# Editing a nanobody against a Lentisphaerota antibiotic biosynthesis monooxygenase

Our target was an antibiotic biosynthesis monooxygenase from Lentisphaerota: MIYVLATSELNEGCKEKFLEIVKANVPKVLAEEGCIMYTPTVDFPSGLSAQKEVRANSVTFIEGWESMDHLMKHLQSAHMAEFRKNVNGMRKSSTMNVVTPA

Our starting binder was this nanobody: DVQLVESGGGLVQPGGSLRLSCAASGFTFSDAYMSWFRQAPGKEREFIGAIYNDDDSTYYADSEKGRFTISRDNSKNTLYLQMNSLRPEDTAVYYCAAKIKTEFNPYIVKKYWGQGTLVTVSS

Here is the predicted structure of the unmutated complex.
């Protein structure tokens, strides 16, 4: 079981269109073998002091994959290549944390 | 209760054809991500292909070379696998699977398996 936390920092004015493209892609990702979870999220204004910033232009994907091999096939899929093409120029940066249950 | 019941397996000679069916109940069939797998004796269960729930387009494992066709009939809650030009190495138990969105989060799916149907390809 592999979990992924992937955060994209978006260019100003791109978030609405980025999320539109993301939502159109979600069904294709959820259909992939080994995909258990694929959830686009935005920061929630919690009021907790440990949450130091509510990032207005960030989208965090919370993902679940049955194995690392399934995640690798996902990254290499045709619909992910099309997704990257469709969102080209919208992201300033991205980070990824790939984690497993302790 | 989610149920997936495969049928249509049996003995067939090399070069023959079979059509497998998977009767589904206990969920909204048109919303599920439906797929076919097989497990040959002594091997891991392997993915054959799937059908998308939004436009009924299909995709297949890279190892499949166009002999198998997946389709569905939403009015009968049934998934199909048409297998042509069968070979002895196609001998396996064939399973249908459904990934169904959870009620609490449509971005999380739960996978369900049928019992399987045996296909034997032998002269």
């Amino acid at each position: 079981m592999i979990y992924v936390l992937a955060t994209s920092e978006l260019n100003e004015g791109c978030k609405e269109k980025f999320l539109e493209i993301v939502k159109a892609n979600v069904p294709k990702v959820l259909a992939e073998e080994g995909c258990i979870m694929y959830t686009p999220t935005v920061d929630f204004p919690s009021g907790l002091s440990a949450q130091k910033e509510v990032r207005a232009n960030s989208v965090t994907f919370i993902e679940g994959w049955e194995s690392m091999d399934h995640l690798m096939k996902h990254l290499q899929s045709a619909h992910m290549a099309e997704f990257r093409k469709n969102v080209n120029g919208m992201r300033k940066s991205s980070t990824m944390n790939v984690v497993t249950p302790a | 209760d989610v149920q997936l019941v495969e049928s249509g397996g049996g003995l067939v000679q090399p070069g023959g054809s079979l059509r497998l069916s998977c009767a589904a109940s206990g969920f909204t069939f048109s919303d599920a991500y439906m797929s076919w797998f097989r497990q040959a004796p002594g091997k891991e269960r392997e993915f054959i292909g799937a059908i998308y729930n939004d436009d009924d387009s299909t995709y297949y494992a890279d190892s499949e070379k166009g002999r198998f066709t997946i389709s569905r009939d939403n009015s009968k809650n049934t998934l199909y696998l048409q297998m042509n030009s069968l070979r002895p190495e196609d001998t396996a138990v064939y399973y249908c699977a459904a990934k169904i969105k959870t009620e609490f989060n449509p971005y999380i799916v739960k996978k369900y398996w049928g019992q399987g149907t045996l296909v034997t390809v032998s002269s």

The site lay where a target helix runs through an acidic loop into a strand. The binder's Tyr33, Tyr52 and Tyr59 met the helix, while its Phe37 rested against the loop. From CDR3, Lys99 hydrogen-bonded to the target backbone around the helix end, residues 107 to 109 lay along the strand, and Lys111 formed salt bridges with target Glu33 and Glu66.

Every structure and change in binding here was predicted by computation, and none was measured. Numbering is sequential along each chain, with no antibody scheme. Each edit was made to the best binder so far, which we'll call the template.

## 1. Lys111 to His

Changing Lys111 to His lowered predicted affinity. The lysine had paired with target Glu33 and Glu66, and the edited binder could not be placed reliably. Histidine is shorter and mostly uncharged, so it probably made a poor substitute in those salt bridges.

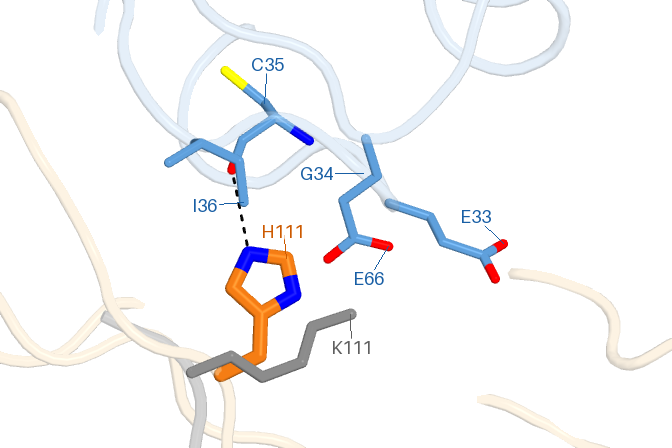
Lys111 to His near target Glu33 and Glu66, with the old side chain gray, the new one orange and target residues blue. Throughout, dashed lines are the polar contacts of just the one model drawn; the description keeps to bonds found in a majority of the models.

## 2. Tyr52 to Ile

With Tyr52 edited to Ile, the design ranked better and became the template. This CDR2 position shifted its packing from target Lys28 and Ala31 to Pro27 and Lys28, perhaps because a compact, branched side chain fitted the helix more snugly. Elsewhere, the binder's Asp54 reached target Pro27 and its Tyr59 met target Glu32, although its Lys111 lost the bridge to target Glu33.

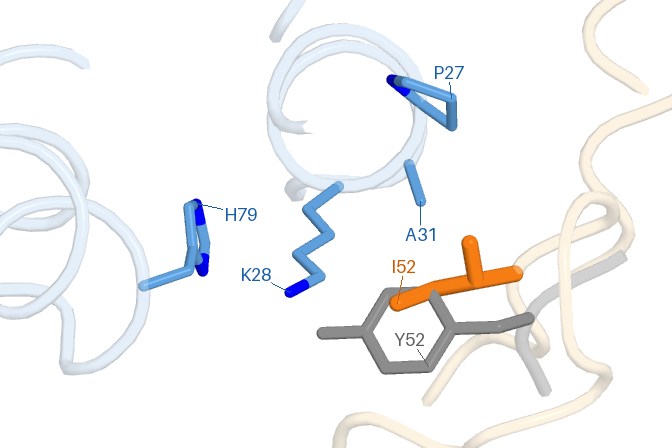
Tyr52 to Ile beside target Pro27, Lys28 and Ala31.

## 3. Thr102 to Pro and Lys111 to Tyr

Together, Thr102 to Pro and Lys111 to Tyr ranked far worse. The threonine had no stable target contact, whereas the lysine had bridged to target Glu66. No dependable pose emerged, and we cannot separate the lost charge from any constraint that proline put on CDR3.

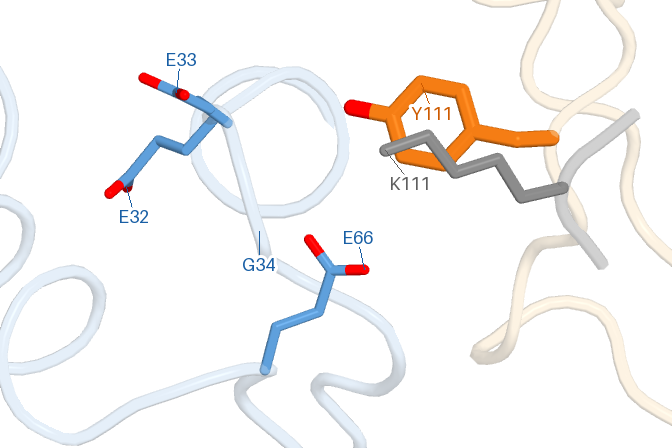
Lys111 to Tyr near target Glu33, Gly34 and Glu66.

## 4. Ile108 to Thr

Editing Ile108 to Thr decreased predicted affinity. Both side chains lay against target Met37, so the partner was unchanged. A smaller, more polar residue presumably offered that methionine less hydrophobic surface.

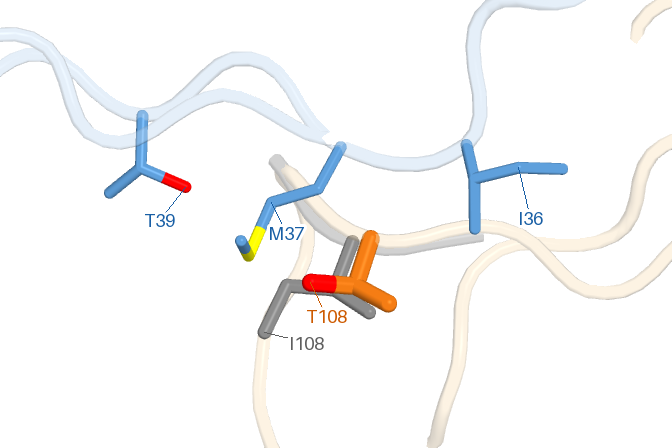
Ile108 to Thr beside target Ile36, Met37 and Thr39.

## 5. Tyr59 to Arg and Tyr107 to Ala

The combination of Tyr59 to Arg and Tyr107 to Ala was strongly disfavored by the calculation, and its pose was uncertain. Binder Tyr59 had touched target Glu32. Binder Tyr107 had covered target Val26, Tyr38, Thr39 and Pro40, with a backbone hydrogen bond to Tyr38. Removing that broad ring was a plausible cause, though neither edit was tested alone.

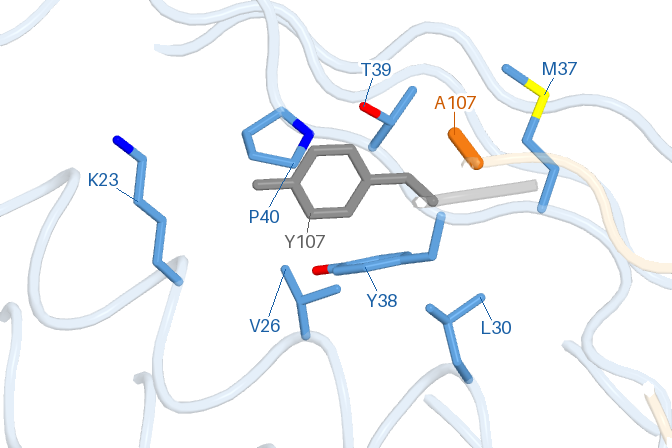
Tyr107 to Ala among target Val26, Tyr38, Thr39 and Pro40.

## 6. Pro106 to Trp

The design carrying Pro106 to Trp underperformed in silico. Proline had only grazed target Leu30, while tryptophan lay against target Met37, Thr39, Thr41 and Ile62 and made a backbone hydrogen bond to Thr39. Binder Tyr107 also gained target Leu30. These added contacts do not explain the decline; possibly proline's rigidity had helped shape CDR3.

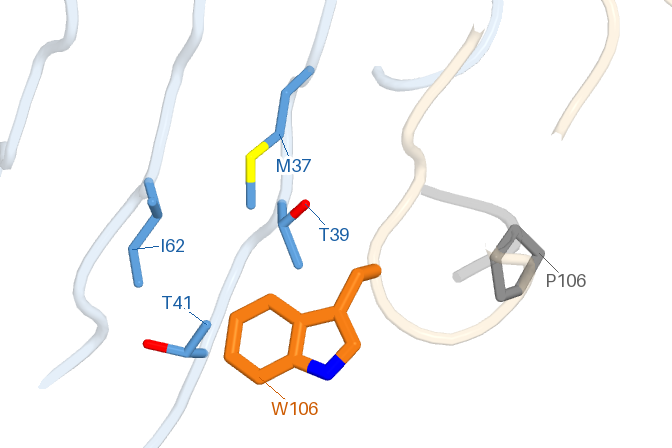
Pro106 to Trp near target Met37, Thr39, Thr41 and Ile62, with the old binder laid onto the new pose.

## 7. Lys99 to Tyr

When Lys99 went to Tyr, predicted affinity fell sharply. The lysine had hydrogen-bonded to the backbone of target Leu30, Glu32 and Cys35, and the new design had no trustworthy pose. A lysine amine can serve several carbonyls at a helix end, which a bulky ring with one hydroxyl probably could not.

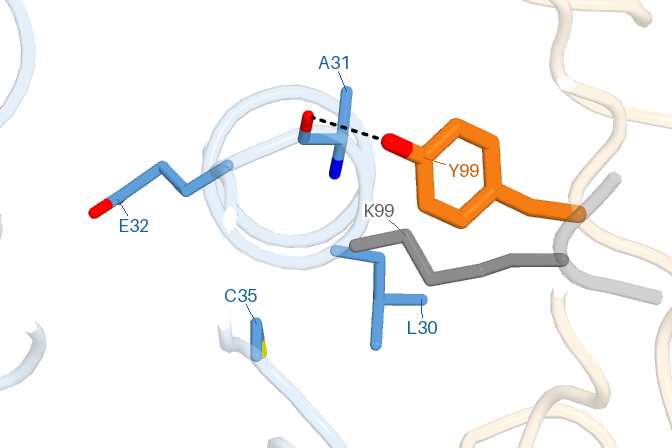
Lys99 to Tyr beside target Leu30, Ala31, Glu32 and Cys35.

## 8. Tyr33 to Lys

Taking Tyr33 to Lys made the design rank far worse. The CDR1 ring had rested on target Pro27, Leu30 and Ala31, and without it the binder's placement was unclear. That nonpolar patch likely suited an aromatic face better than a flexible, charged chain.

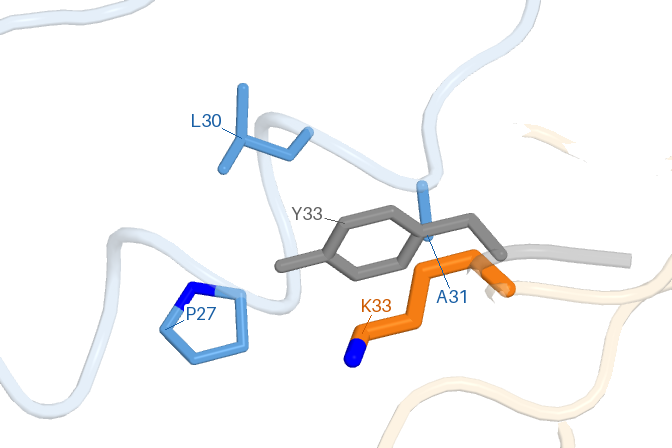
Tyr33 to Lys beside target Pro27, Leu30 and Ala31.

## 9. Asp54 to Asn and Lys111 to His

Pairing Asp54 to Asn with Lys111 to His brought a large decrease in predicted affinity. In the template, the aspartate had touched target Pro27 and the lysine had paired with target Glu66. The new complex was too uncertain to interpret, and this design alone could not divide the blame.

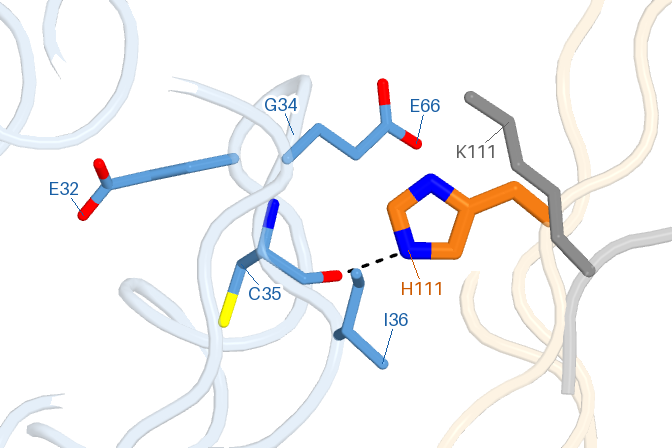
Lys111 to His near target Glu32, Gly34 and Glu66.

## 10. Lys111 to His

On its own, Lys111 to His ranked far worse than the Ile52 template. The lysine's bridge to target Glu66 was gone, and no convincing pose remained. So this edit was enough for a large loss without any change at binder position 54.

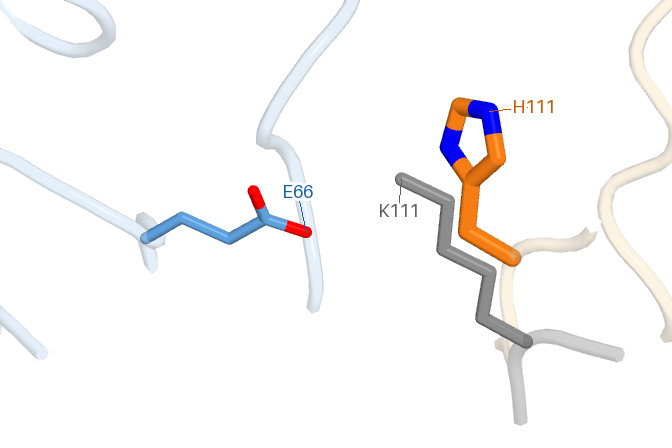
Lys111 to His beside target Glu66.

## 11. Lys101 to Pro

Changing Lys101 to Pro raised predicted affinity, and the edit joined Ile52 in the template. Neither residue held a lasting contact with the target, so contacts do not explain the gain. Proline restricts the backbone and may have steadied CDR3 in a useful shape.

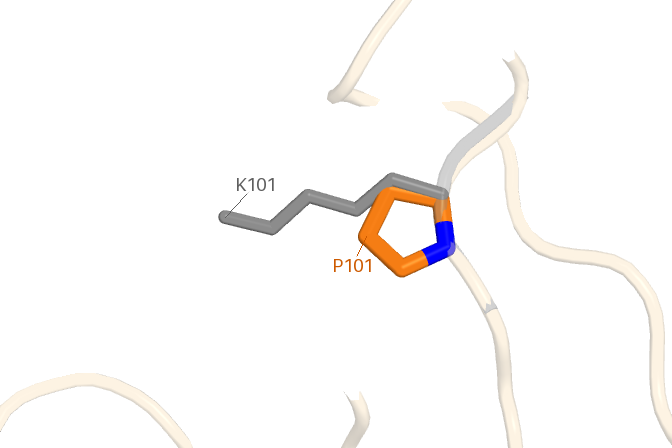
Lys101 to Pro, with no target residue close enough to be drawn.

## 12. Ser30 to Tyr and Ile108 to Thr

With Ser30 to Tyr and Ile108 to Thr, the design greatly underperformed in silico. Binder position 30 made no consistent contact before or after, and position 108 stayed against target Met37. The threonine had already been unfavorable alone, but the larger loss here could also reflect the tyrosine or the changed template.

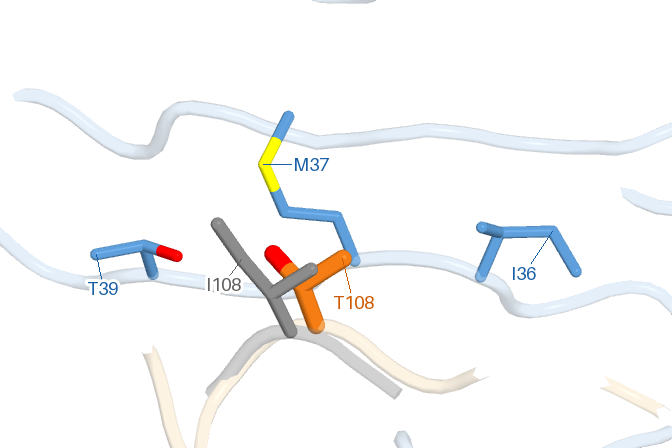
Ile108 to Thr near target Ile36, Met37 and Thr39.

## 13. Thr102 to Leu and Lys111 to Glu

Together, Thr102 to Leu and Lys111 to Glu were favored by the calculation, and both entered the template. Neither residue at position 102 engaged the target steadily. At position 111, the salt bridge gave way to a hydrogen bond with the backbone of target Gly34, leaving a negative charge near target Glu66.

That sounds costly, but the framework gained salt bridges, from binder Glu44 to target Lys73 and from binder Arg45 to target Glu33. Binder Tyr59 also reached target Lys28, while the binder's Tyr33, Phe47 and Asp54 lost target Ala31, Glu33 and Pro27, respectively. The rearrangement may have outweighed the repulsion, though neither edit can take the credit alone.

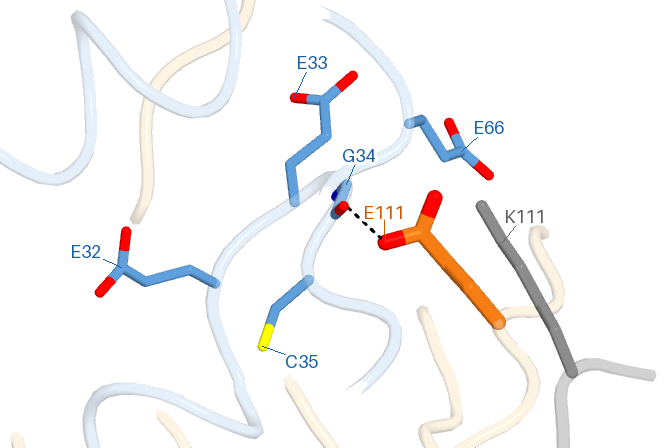
Lys111 to Glu near target Glu33, Gly34 and Glu66.

## 14. Tyr33 to Trp and Glu111 to Asn

After Tyr33 to Trp and Glu111 to Asn, predicted affinity fell steeply. The tyrosine had lain on target Pro27 and Leu30, and the glutamate had bonded to target Gly34. Lacking a reliable pose, we can only suggest crowding at the helix, a disturbed loop contact, or both.

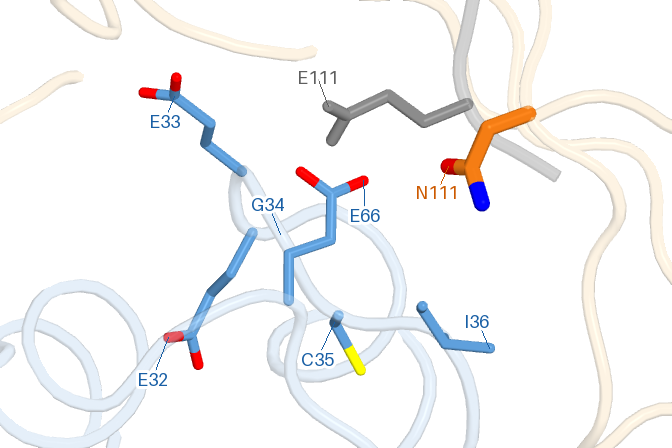
Glu111 to Asn near target Glu33, Gly34 and Glu66.

## 15. Tyr59 to Trp

Editing Tyr59 to Trp left predicted affinity about the same, so the template kept tyrosine. Tryptophan retained the contact with target Lys28 but gave up the packing and hydrogen bond with target His79. Either those interactions mattered little or the larger ring compensated.

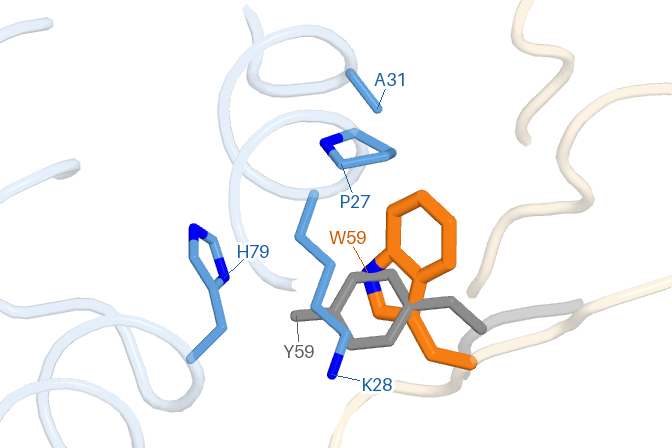
Tyr59 to Trp beside target Lys28 and His79.

## 16. Glu111 to Tyr

The Glu111 to Tyr design ranked worse. Tyrosine kept a hydrogen bond to the backbone of target Gly34 and added packing against target Ile36. The binder's Tyr33 and Phe47 regained target Ala31 and Glu33, and its Tyr59 moved from target Lys28 to Glu32. However, the framework salt bridges disappeared, which may have cost more than the packing returned.

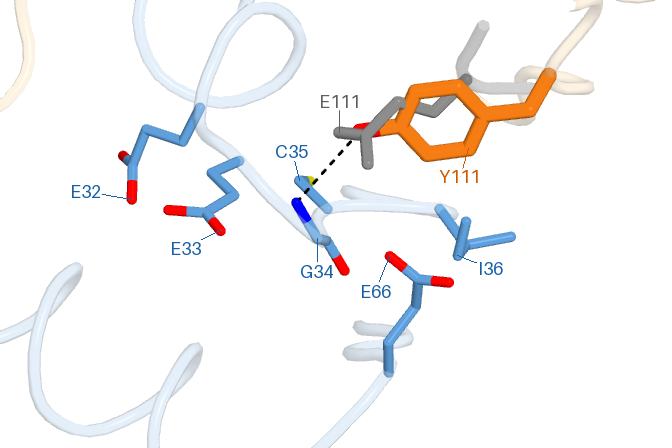
Glu111 to Tyr near target Gly34, Ile36 and Glu66.

## 17. Glu111 to Phe

Changing Glu111 to Phe was heavily disfavored by the calculation, which found no secure placement. Unlike glutamate or tyrosine, phenylalanine has no side-chain group to hydrogen-bond with target Gly34. Its larger loss suggested that tyrosine's hydroxyl had been useful.

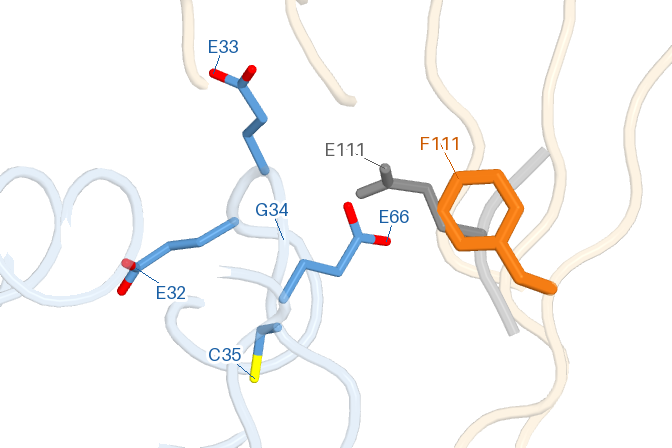
Glu111 to Phe near target Glu33, Gly34 and Glu66.

## 18. Lys110 to Ser

With Lys110 edited to Ser, the ranking was essentially unchanged, and the template stayed as it was. Neither side chain made a persistent target contact, consistent with a tolerant position.

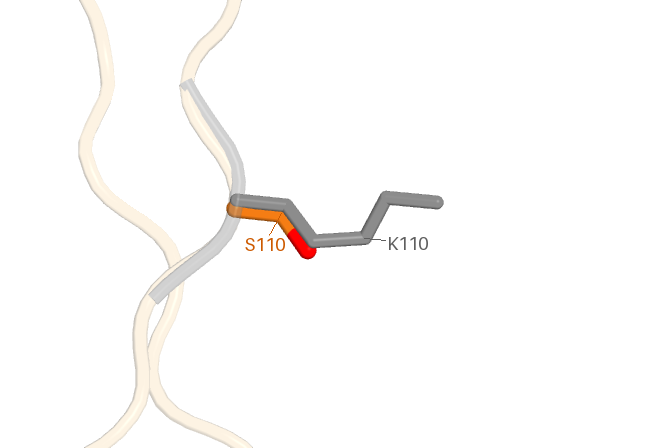
Lys110 to Ser, with no target residue near enough to be drawn.

## What this target wants from a binder

The best binder was design 13, carrying Tyr52 to Ile, Lys101 to Pro, Thr102 to Leu and Lys111 to Glu. It ranked far better than the start, with moderate confidence in its predicted interface.

Its sequence was: DVQLVESGGGLVQPGGSLRLSCAASGFTFSDAYMSWFRQAPGKEREFIGAIINDDDSTYYADSEKGRFTISRDNSKNTLYLQMNSLRPEDTAVYYCAAKIPLEFNPYIVKEYWGQGTLVTVSS

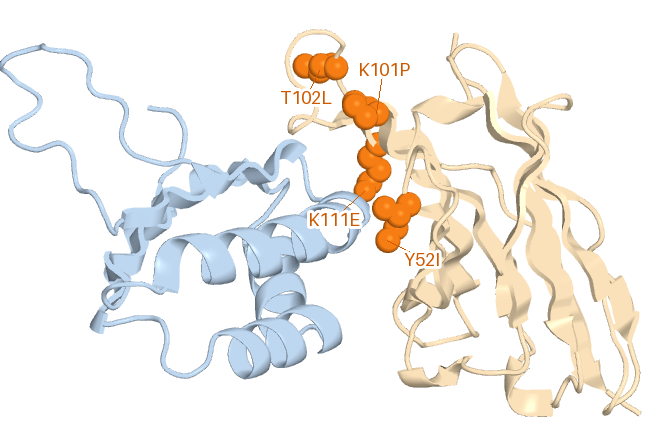
The final complex, with the target pale blue, the binder pale orange and side chains that differ from the start as orange spheres.

At the target helix, the predictions favored nonpolar packing from the binder's Tyr33 and a compact Ile52, with either tyrosine or tryptophan at position 59. At the helix end, they favored Lys99 donating hydrogen bonds to the target backbone. Along the strand, the best design paired backbones through its Tyr107 and Val109, kept the broad ring at 107, and set a hydrophobic Ile108 against target Met37.

Binder position 111 depended on context. Lysine outranked histidine, while glutamate, introduced with Leu102 and accompanied by framework salt bridges, ranked better still. Away from direct contact, proline was favored at 101 and preferred over tryptophan at 106.

The predictions argued against lysine at binder position 33, tyrosine at 99, threonine at 108, and histidine, tyrosine or phenylalanine at 111. They also gave no reward to bulk merely for adding contacts. What they favored was nonpolar side chains on the target's nonpolar patches and well-placed polar groups along its exposed backbone and acidic loop.